# Side-chain changes in a minibinder against UDP-glucose 6-dehydrogenase

This site on UDP-glucose 6-dehydrogenase mixes nonpolar side chains with lysines, an aspartate and exposed backbone, spread over helices and loops. A binder has to cover the nonpolar surface while leaving the polar groups either in water or paired with a suitable partner.

Target sequence: MKISIIGSGFVGTAIGKGLKALGNEVIFYDVVDKNLPNFTFTKDINHAIESSNISFICVPTPTTPEGIDLSYIKEAAKNIGEVLSKKEDYHLVVVKSTVVSGTTEDVVIPILEKNSGKKAGSEIGVCMNPEFLTKISGSWSEAEEGTKKDFFTEDRIVIGEYDKKSGDILEELYKPLNKPIFRVDLRTAEMIKYASNCMLAAKISYWNEIFLICKELGIDSQEVANIVGLDPRIGKYGTVHGKAFGGKCLPKDLKAFISFAEKYRNVRLLKAVDDINEEMKKRYGVRE

Starting minibinder, 64 residues: GEEARLRRELDALIAQVAEAIKSLSEEDQRFYRQFLNVARNAKPDAYRHQVRAVRDVLAEVRAM

Predicted complex (target, then binder):
Amino acid sequence: MKISIIGSGFVGTAIGKGLKALGNEVIFYDVVDKNLPNFTFTKDINHAIESSNISFICVPTPTTPEGIDLSYIKEAAKNIGEVLSKKEDYHLVVVKSTVVSGTTEDVVIPILEKNSGKKAGSEIGVCMNPEFLTKISGSWSEAEEGTKKDFFTEDRIVIGEYDKKSGDILEELYKPLNKPIFRVDLRTAEMIKYASNCMLAAKISYWNEIFLICKELGIDSQEVANIVGLDPRIGKYGTVHGKAFGGKCLPKDLKAFISFAEKYRNVRLLKAVDDINEEMKKRYGVRE
Amino acid sequence: GEEARLRRELDALIAQVAEAIKSLSEEDQRFYRQFLNVARNAKPDAYRHQVRAVRDVLAEVRAM
């Protein structure tokens, strides 16, 4: 299949390289030059979209004090829509960027339709396809190398589909990985990503709170965590502790989800997770 | 039959890629080893696809 990657940061590079290795034609796009010497790259979004039938939106979604910043998503959708207004062929647009539930259906699709003059479903395919890659070089468990998740080692594939046709195309693209594929609606796919990242953050903050208590009692919290983590119902993720979680994903995704979810209820547990992490950041620094 | 022939071809290509990647960085070797694991675990209905994909990867690695 012919694929364009819109936004060539960590996620976009990982996805594009993996899809190319599976036998697809891949063109990378970014607004800035990227060091991709063995791959096709362009700064011309018209060329990227015209050369492909499937586009993955992998642009940043940073978190501000006001919540998730969708400006890059909106701009990508606008630019894609404008190019699609001049294309006759069906084109699948896949949102890969982490976005709050409802974003693909309520923000991306209307922008695509407005700027293309086309309808989602019959003329434009739309999927939401979250990623579960690990970027952190240090492990939050003492478990060994089997915990790093990359394009080929993800446990399962989640396809949020606008309609059956869009899901069928994306499923065919991922079939060579021979992983469990789950087809869900767009909003469910967006929520699965946040539920996953928030649970990972919760496990880290739990062990950091146990660490703070153990420090007051003169108990070796790492010994406690290592023994407790042997129970497979609990597991070892987060049992390495003593610093705040950092990096580009967990802090921003936790804060973005809290901001979004506050519209629906008082988010007590996840606020506590964030509060503990902010305390750990101030007292002991960040583990990247 | 034909299935067994494709399996043998796939295994031979996998072995050639595994040898060719030894000159690459450790990060690139890890990437290609994980790709080869996917190819190695292919079901019979994916053999033709994986033969093409692994052959293309071999050509790319040798050109690096």

All structures are computed, and the effect of each change is inferred from a prediction rather than measured.

The starting binder meets the target with its second and third helices. On helix 2, F31, Q34, F35 and V38 gather around target F152, while R30 lies near the like-charged target K148. On helix 3, H49, A53, V57 and E60 run along target K20, A21 and L22. Each candidate is compared with the parent sequence, meaning the best design up to that point.

## 1. F31E

Replacing F31 on binder helix 2 with glutamate is predicted to be deleterious. The phenylalanine ring rests against target K17, G18, A21 and F152, whereas the glutamate variant cannot be placed with confidence. A carboxylate probably suits this largely nonpolar surface poorly, even with a lysine nearby. F31 stays.

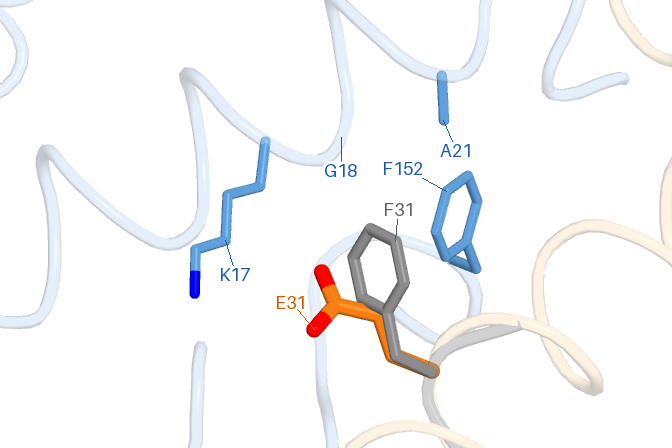
F31E, laid onto the parent's pose, by target K17, G18, A21 and F152, with the old side chain gray, the new one orange and target residues blue. The close-ups each come from a single predicted structure, whose polar contacts are dashed; the text goes by what most predictions agree on, which may be fewer bonds.

## 2. H49S

H49S, on binder helix 3, gives a predicted loss. Histidine hydrogen-bonds to the backbone of target L22 and lies against target P176. The candidate has no reliable pose, but serine is plausibly too short to do both jobs. The parent sequence is kept.

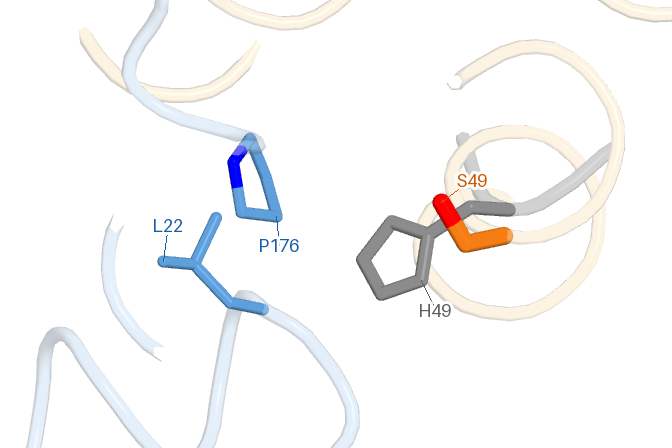
H49S beside target L22 and P176.

## 3. V38L

The helix 2 change V38L is predicted to be neutral. Valine contacts target F152 and L177, and leucine preserves its nonpolar character in a larger side chain. The new pose is uncertain, so the contacts cannot show how the extra bulk is accommodated. V38 is retained.

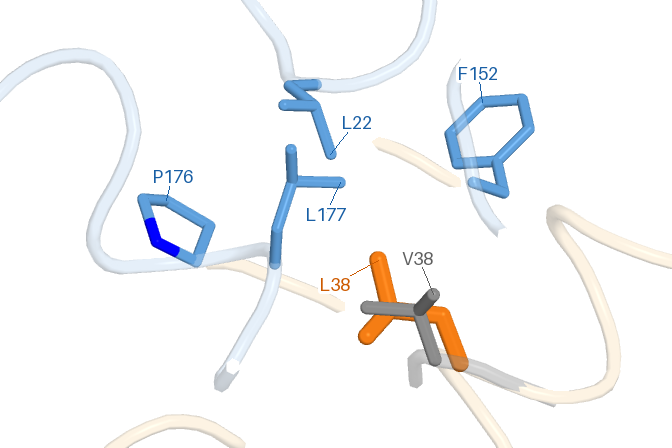
V38L among target L22, F152, P176 and L177.

## 4. Q34N

Q34N, also on helix 2, gives a large predicted gain. Glutamine sits against target F152 and T153. Asparagine keeps both contacts and also meets target D150, forming a hydrogen bond with it. Shortening the side chain by one methylene appears to place the amide where it can pair with the aspartate. This candidate becomes the parent sequence.

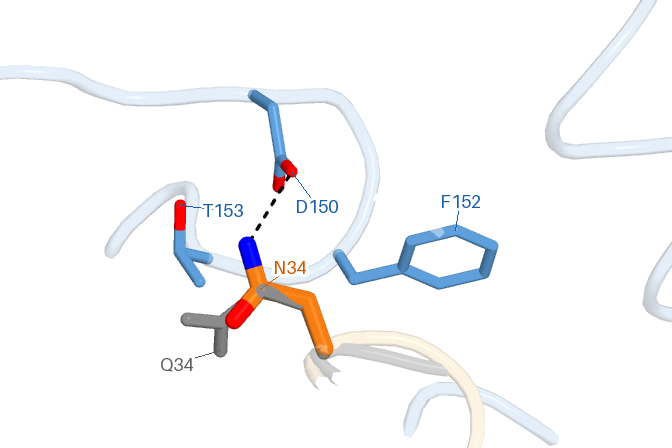
Q34N with target D150, F152 and T153.

## 5. E60Y

With E60Y on helix 3, the modelled interface deteriorates sharply. Glutamate forms a salt bridge with target K20, which uncharged tyrosine cannot reproduce. Loss of that pairing is the likely cause, although no dependable pose shows where the ring goes. E60 remains.

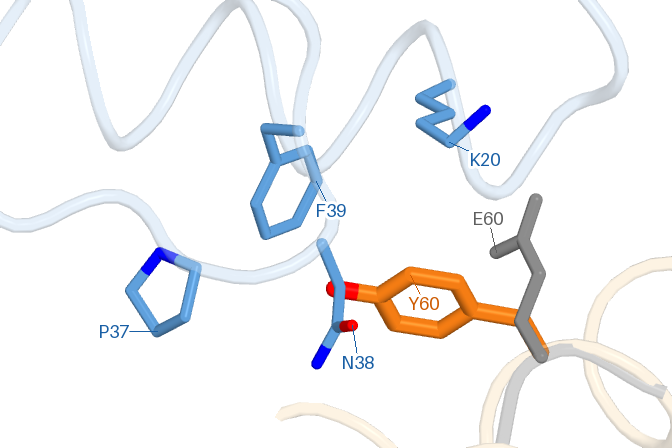
E60Y near target K20, P37, N38 and F39.

## 6. A53N

The candidate carrying A53N on helix 3 is predicted to bind much worse. Alanine lies against target L22, and asparagine keeps this contact while adding a hydrogen bond to the L22 backbone. Elsewhere, however, binder F35 loses target L22 and binder V57 loses target A21. The larger side chain may wedge the surfaces apart, costing more than the new bond returns. The change is discarded.

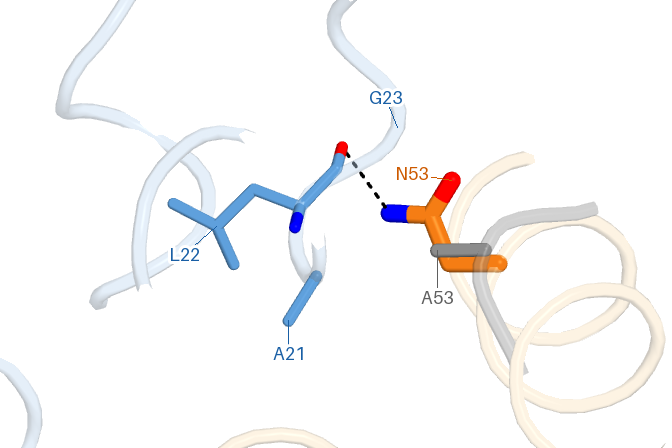
A53N alongside target A21, L22 and G23.

## 7. M64R

M64R, at the binder's C-terminus, leaves predicted binding about the same. Methionine only grazes target N38, and arginine makes fuller contact with it. A contact from a presumably mobile chain end may contribute little. The parent sequence keeps M64.

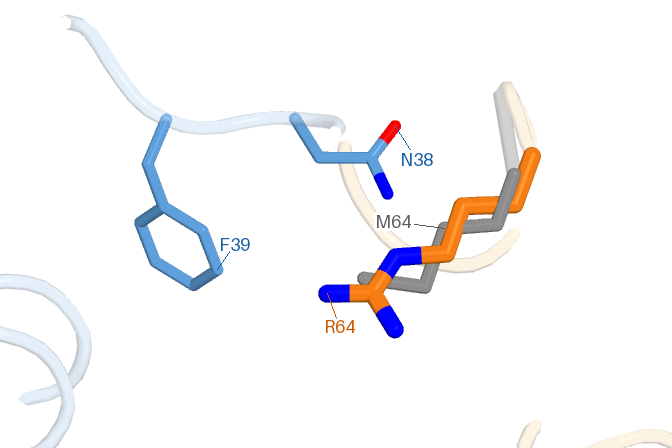
M64R next to target N38 and F39.

## 8. A46Y

A46Y, early in helix 3, is predicted to be beneficial. Alanine makes no consistent contact with the target, whereas tyrosine reaches target K175 and P176. An aromatic ring can lie against both a proline and the aliphatic part of a lysine, so the gain probably comes from extending the packed surface. Y46 joins N34 in the parent sequence.

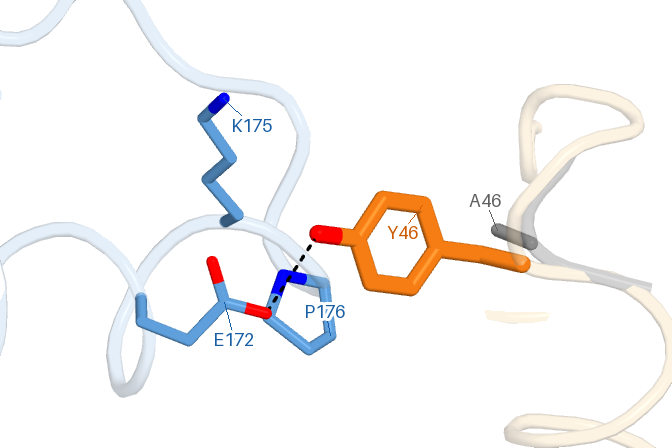
A46Y with target E172, K175 and P176.

## 9. F31L

F31L makes the design far less likely to bind, by the model. In the current parent sequence, this helix 2 ring contacts target K17, G18 and F152; the leucine variant yields no trustworthy pose. Because leucine is also nonpolar, the result suggests that the size or flat shape of the ring matters beyond hydrophobicity. F31 is kept.

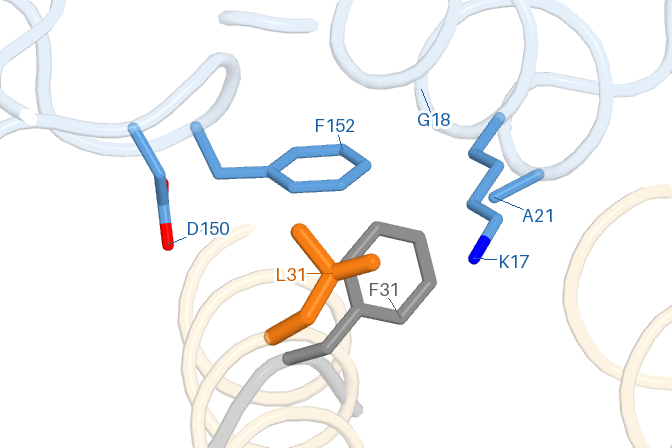
F31L amid target K17, G18, A21, D150 and F152.

## 10. M64Q

The terminal change M64Q brings no clear predicted gain or loss. Glutamine, like methionine, merely brushes target N38, consistent with a peripheral position that tolerates different chemistries. The change is not carried forward.

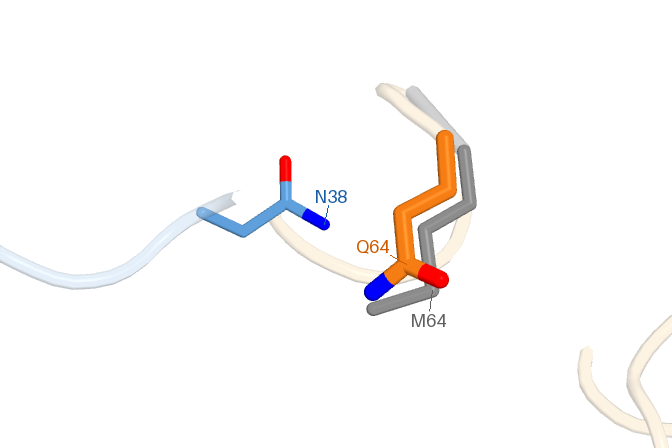
M64Q beside target N38.

## 11. H49I

H49I on helix 3 produces a large predicted loss. Isoleucine makes only glancing contact with target L22, giving up histidine's hydrogen bond to that backbone and its contact with target P176. Together with H49S, this suggests that the position needs both reach and a polar group. H49 stays.

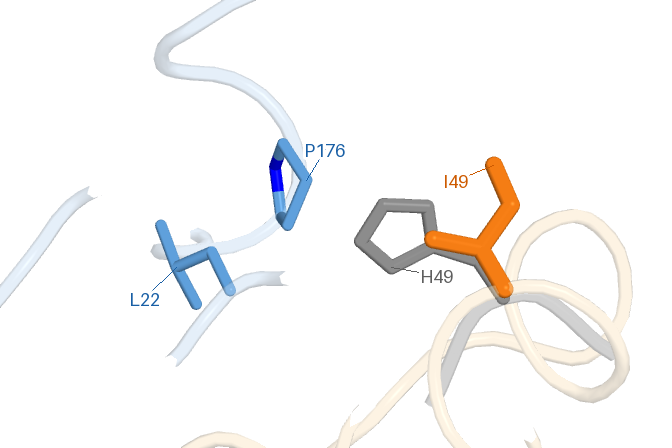
H49I near target L22 and P176.

## 12. Q50F

With Q50F on helix 3, the modelled interface improves greatly. Glutamine hydrogen-bonds to the backbone of target P176. Phenylalanine forgoes that bond and settles against both L22 and P176 of the target. Covering these nonpolar residues seems to be worth more than a hydrogen bond that water could also supply. F50 enters the parent sequence.

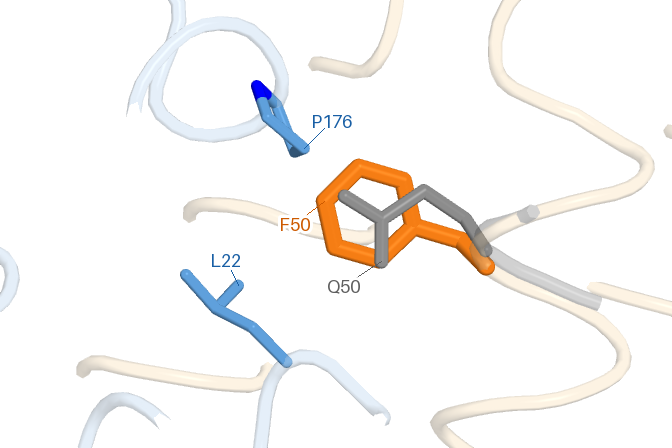
Q50F with target L22 and P176.

## 13. F31A

F31A on helix 2 is predicted to be strongly deleterious. The ring's packing against target K17, G18 and F152 gives way to faint contact with D150 and F152, and binder M64 loses its contact with target N38. A methyl group probably leaves the space unfilled, and the distant loss hints that the binder shifts. The parent sequence stands.

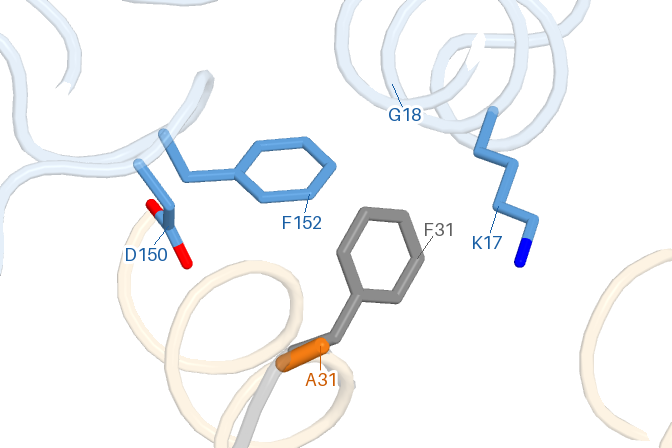
F31A by target K17, G18, D150 and F152.

## 14. A53Q

With A53Q on helix 3, the design is predicted to bind worse. Glutamine retains alanine's contact with target L22, reaches target G23 and hydrogen-bonds to the G23 backbone. Meanwhile, binder H49, V57 and M64 lose their packing against target P176, A21 and N38, respectively. As with asparagine, a larger residue appears to gain a local bond at the expense of the overall fit. A53 is retained.

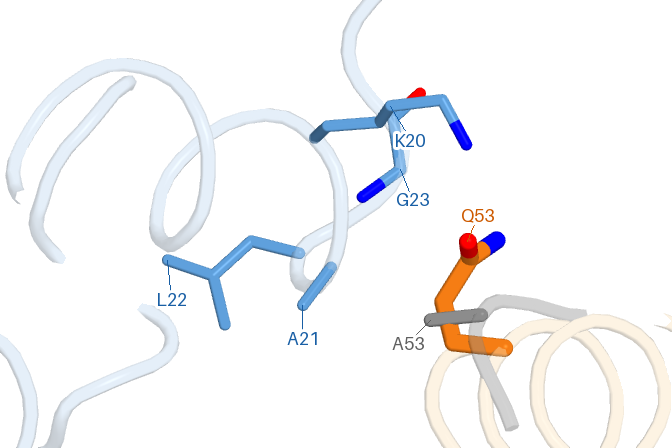
A53Q alongside target K20, A21, L22 and G23.

## What the target asks of a binder

The best design combines Q34N, A46Y and Q50F. It is predicted to bind far better than the starting design, and its interface is modelled with confidence.

Final sequence: GEEARLRRELDALIAQVAEAIKSLSEEDQRFYRNFLNVARNAKPDYYRHFVRAVRDVLAEVRAM

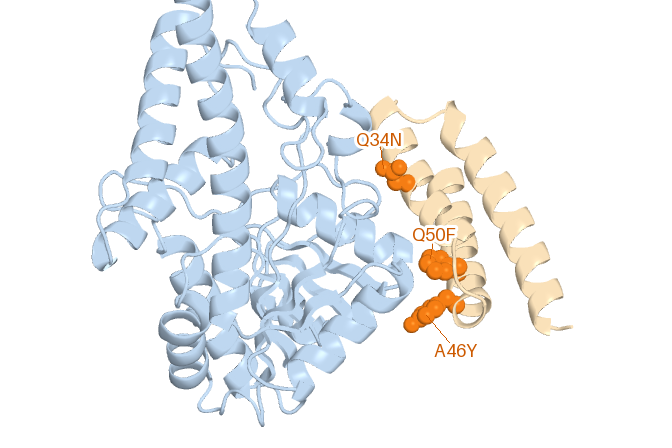
The final complex, with the target pale blue, the binder pale orange and the changed side chains N34, Y46 and F50 as orange spheres.

On binder helix 2, the predictions favor phenylalanine at position 31, against target K17, G18 and F152, and the short amide of asparagine at 34, paired with target D150. Binder F35 and V38 complete the nonpolar packing around target F152, although F35 is untested and leucine does about as well at 38.

On helix 3, they favor aromatic rings at 46 and 50, which together cover target K175, P176 and L22. They also favor histidine at 49 to bond with the target L22 backbone, a small alanine at 53, and glutamate at 60 opposite target K20. Binder position 64 is indifferent to the changes tried.

The predictions argue against replacing the F31 ring with a charged or aliphatic side chain, removing the polar pairings of H49 or E60, or placing a larger amide at 53. An added hydrogen bond appears to help where the surrounding packing survives, and to be a poor trade where that packing is lost.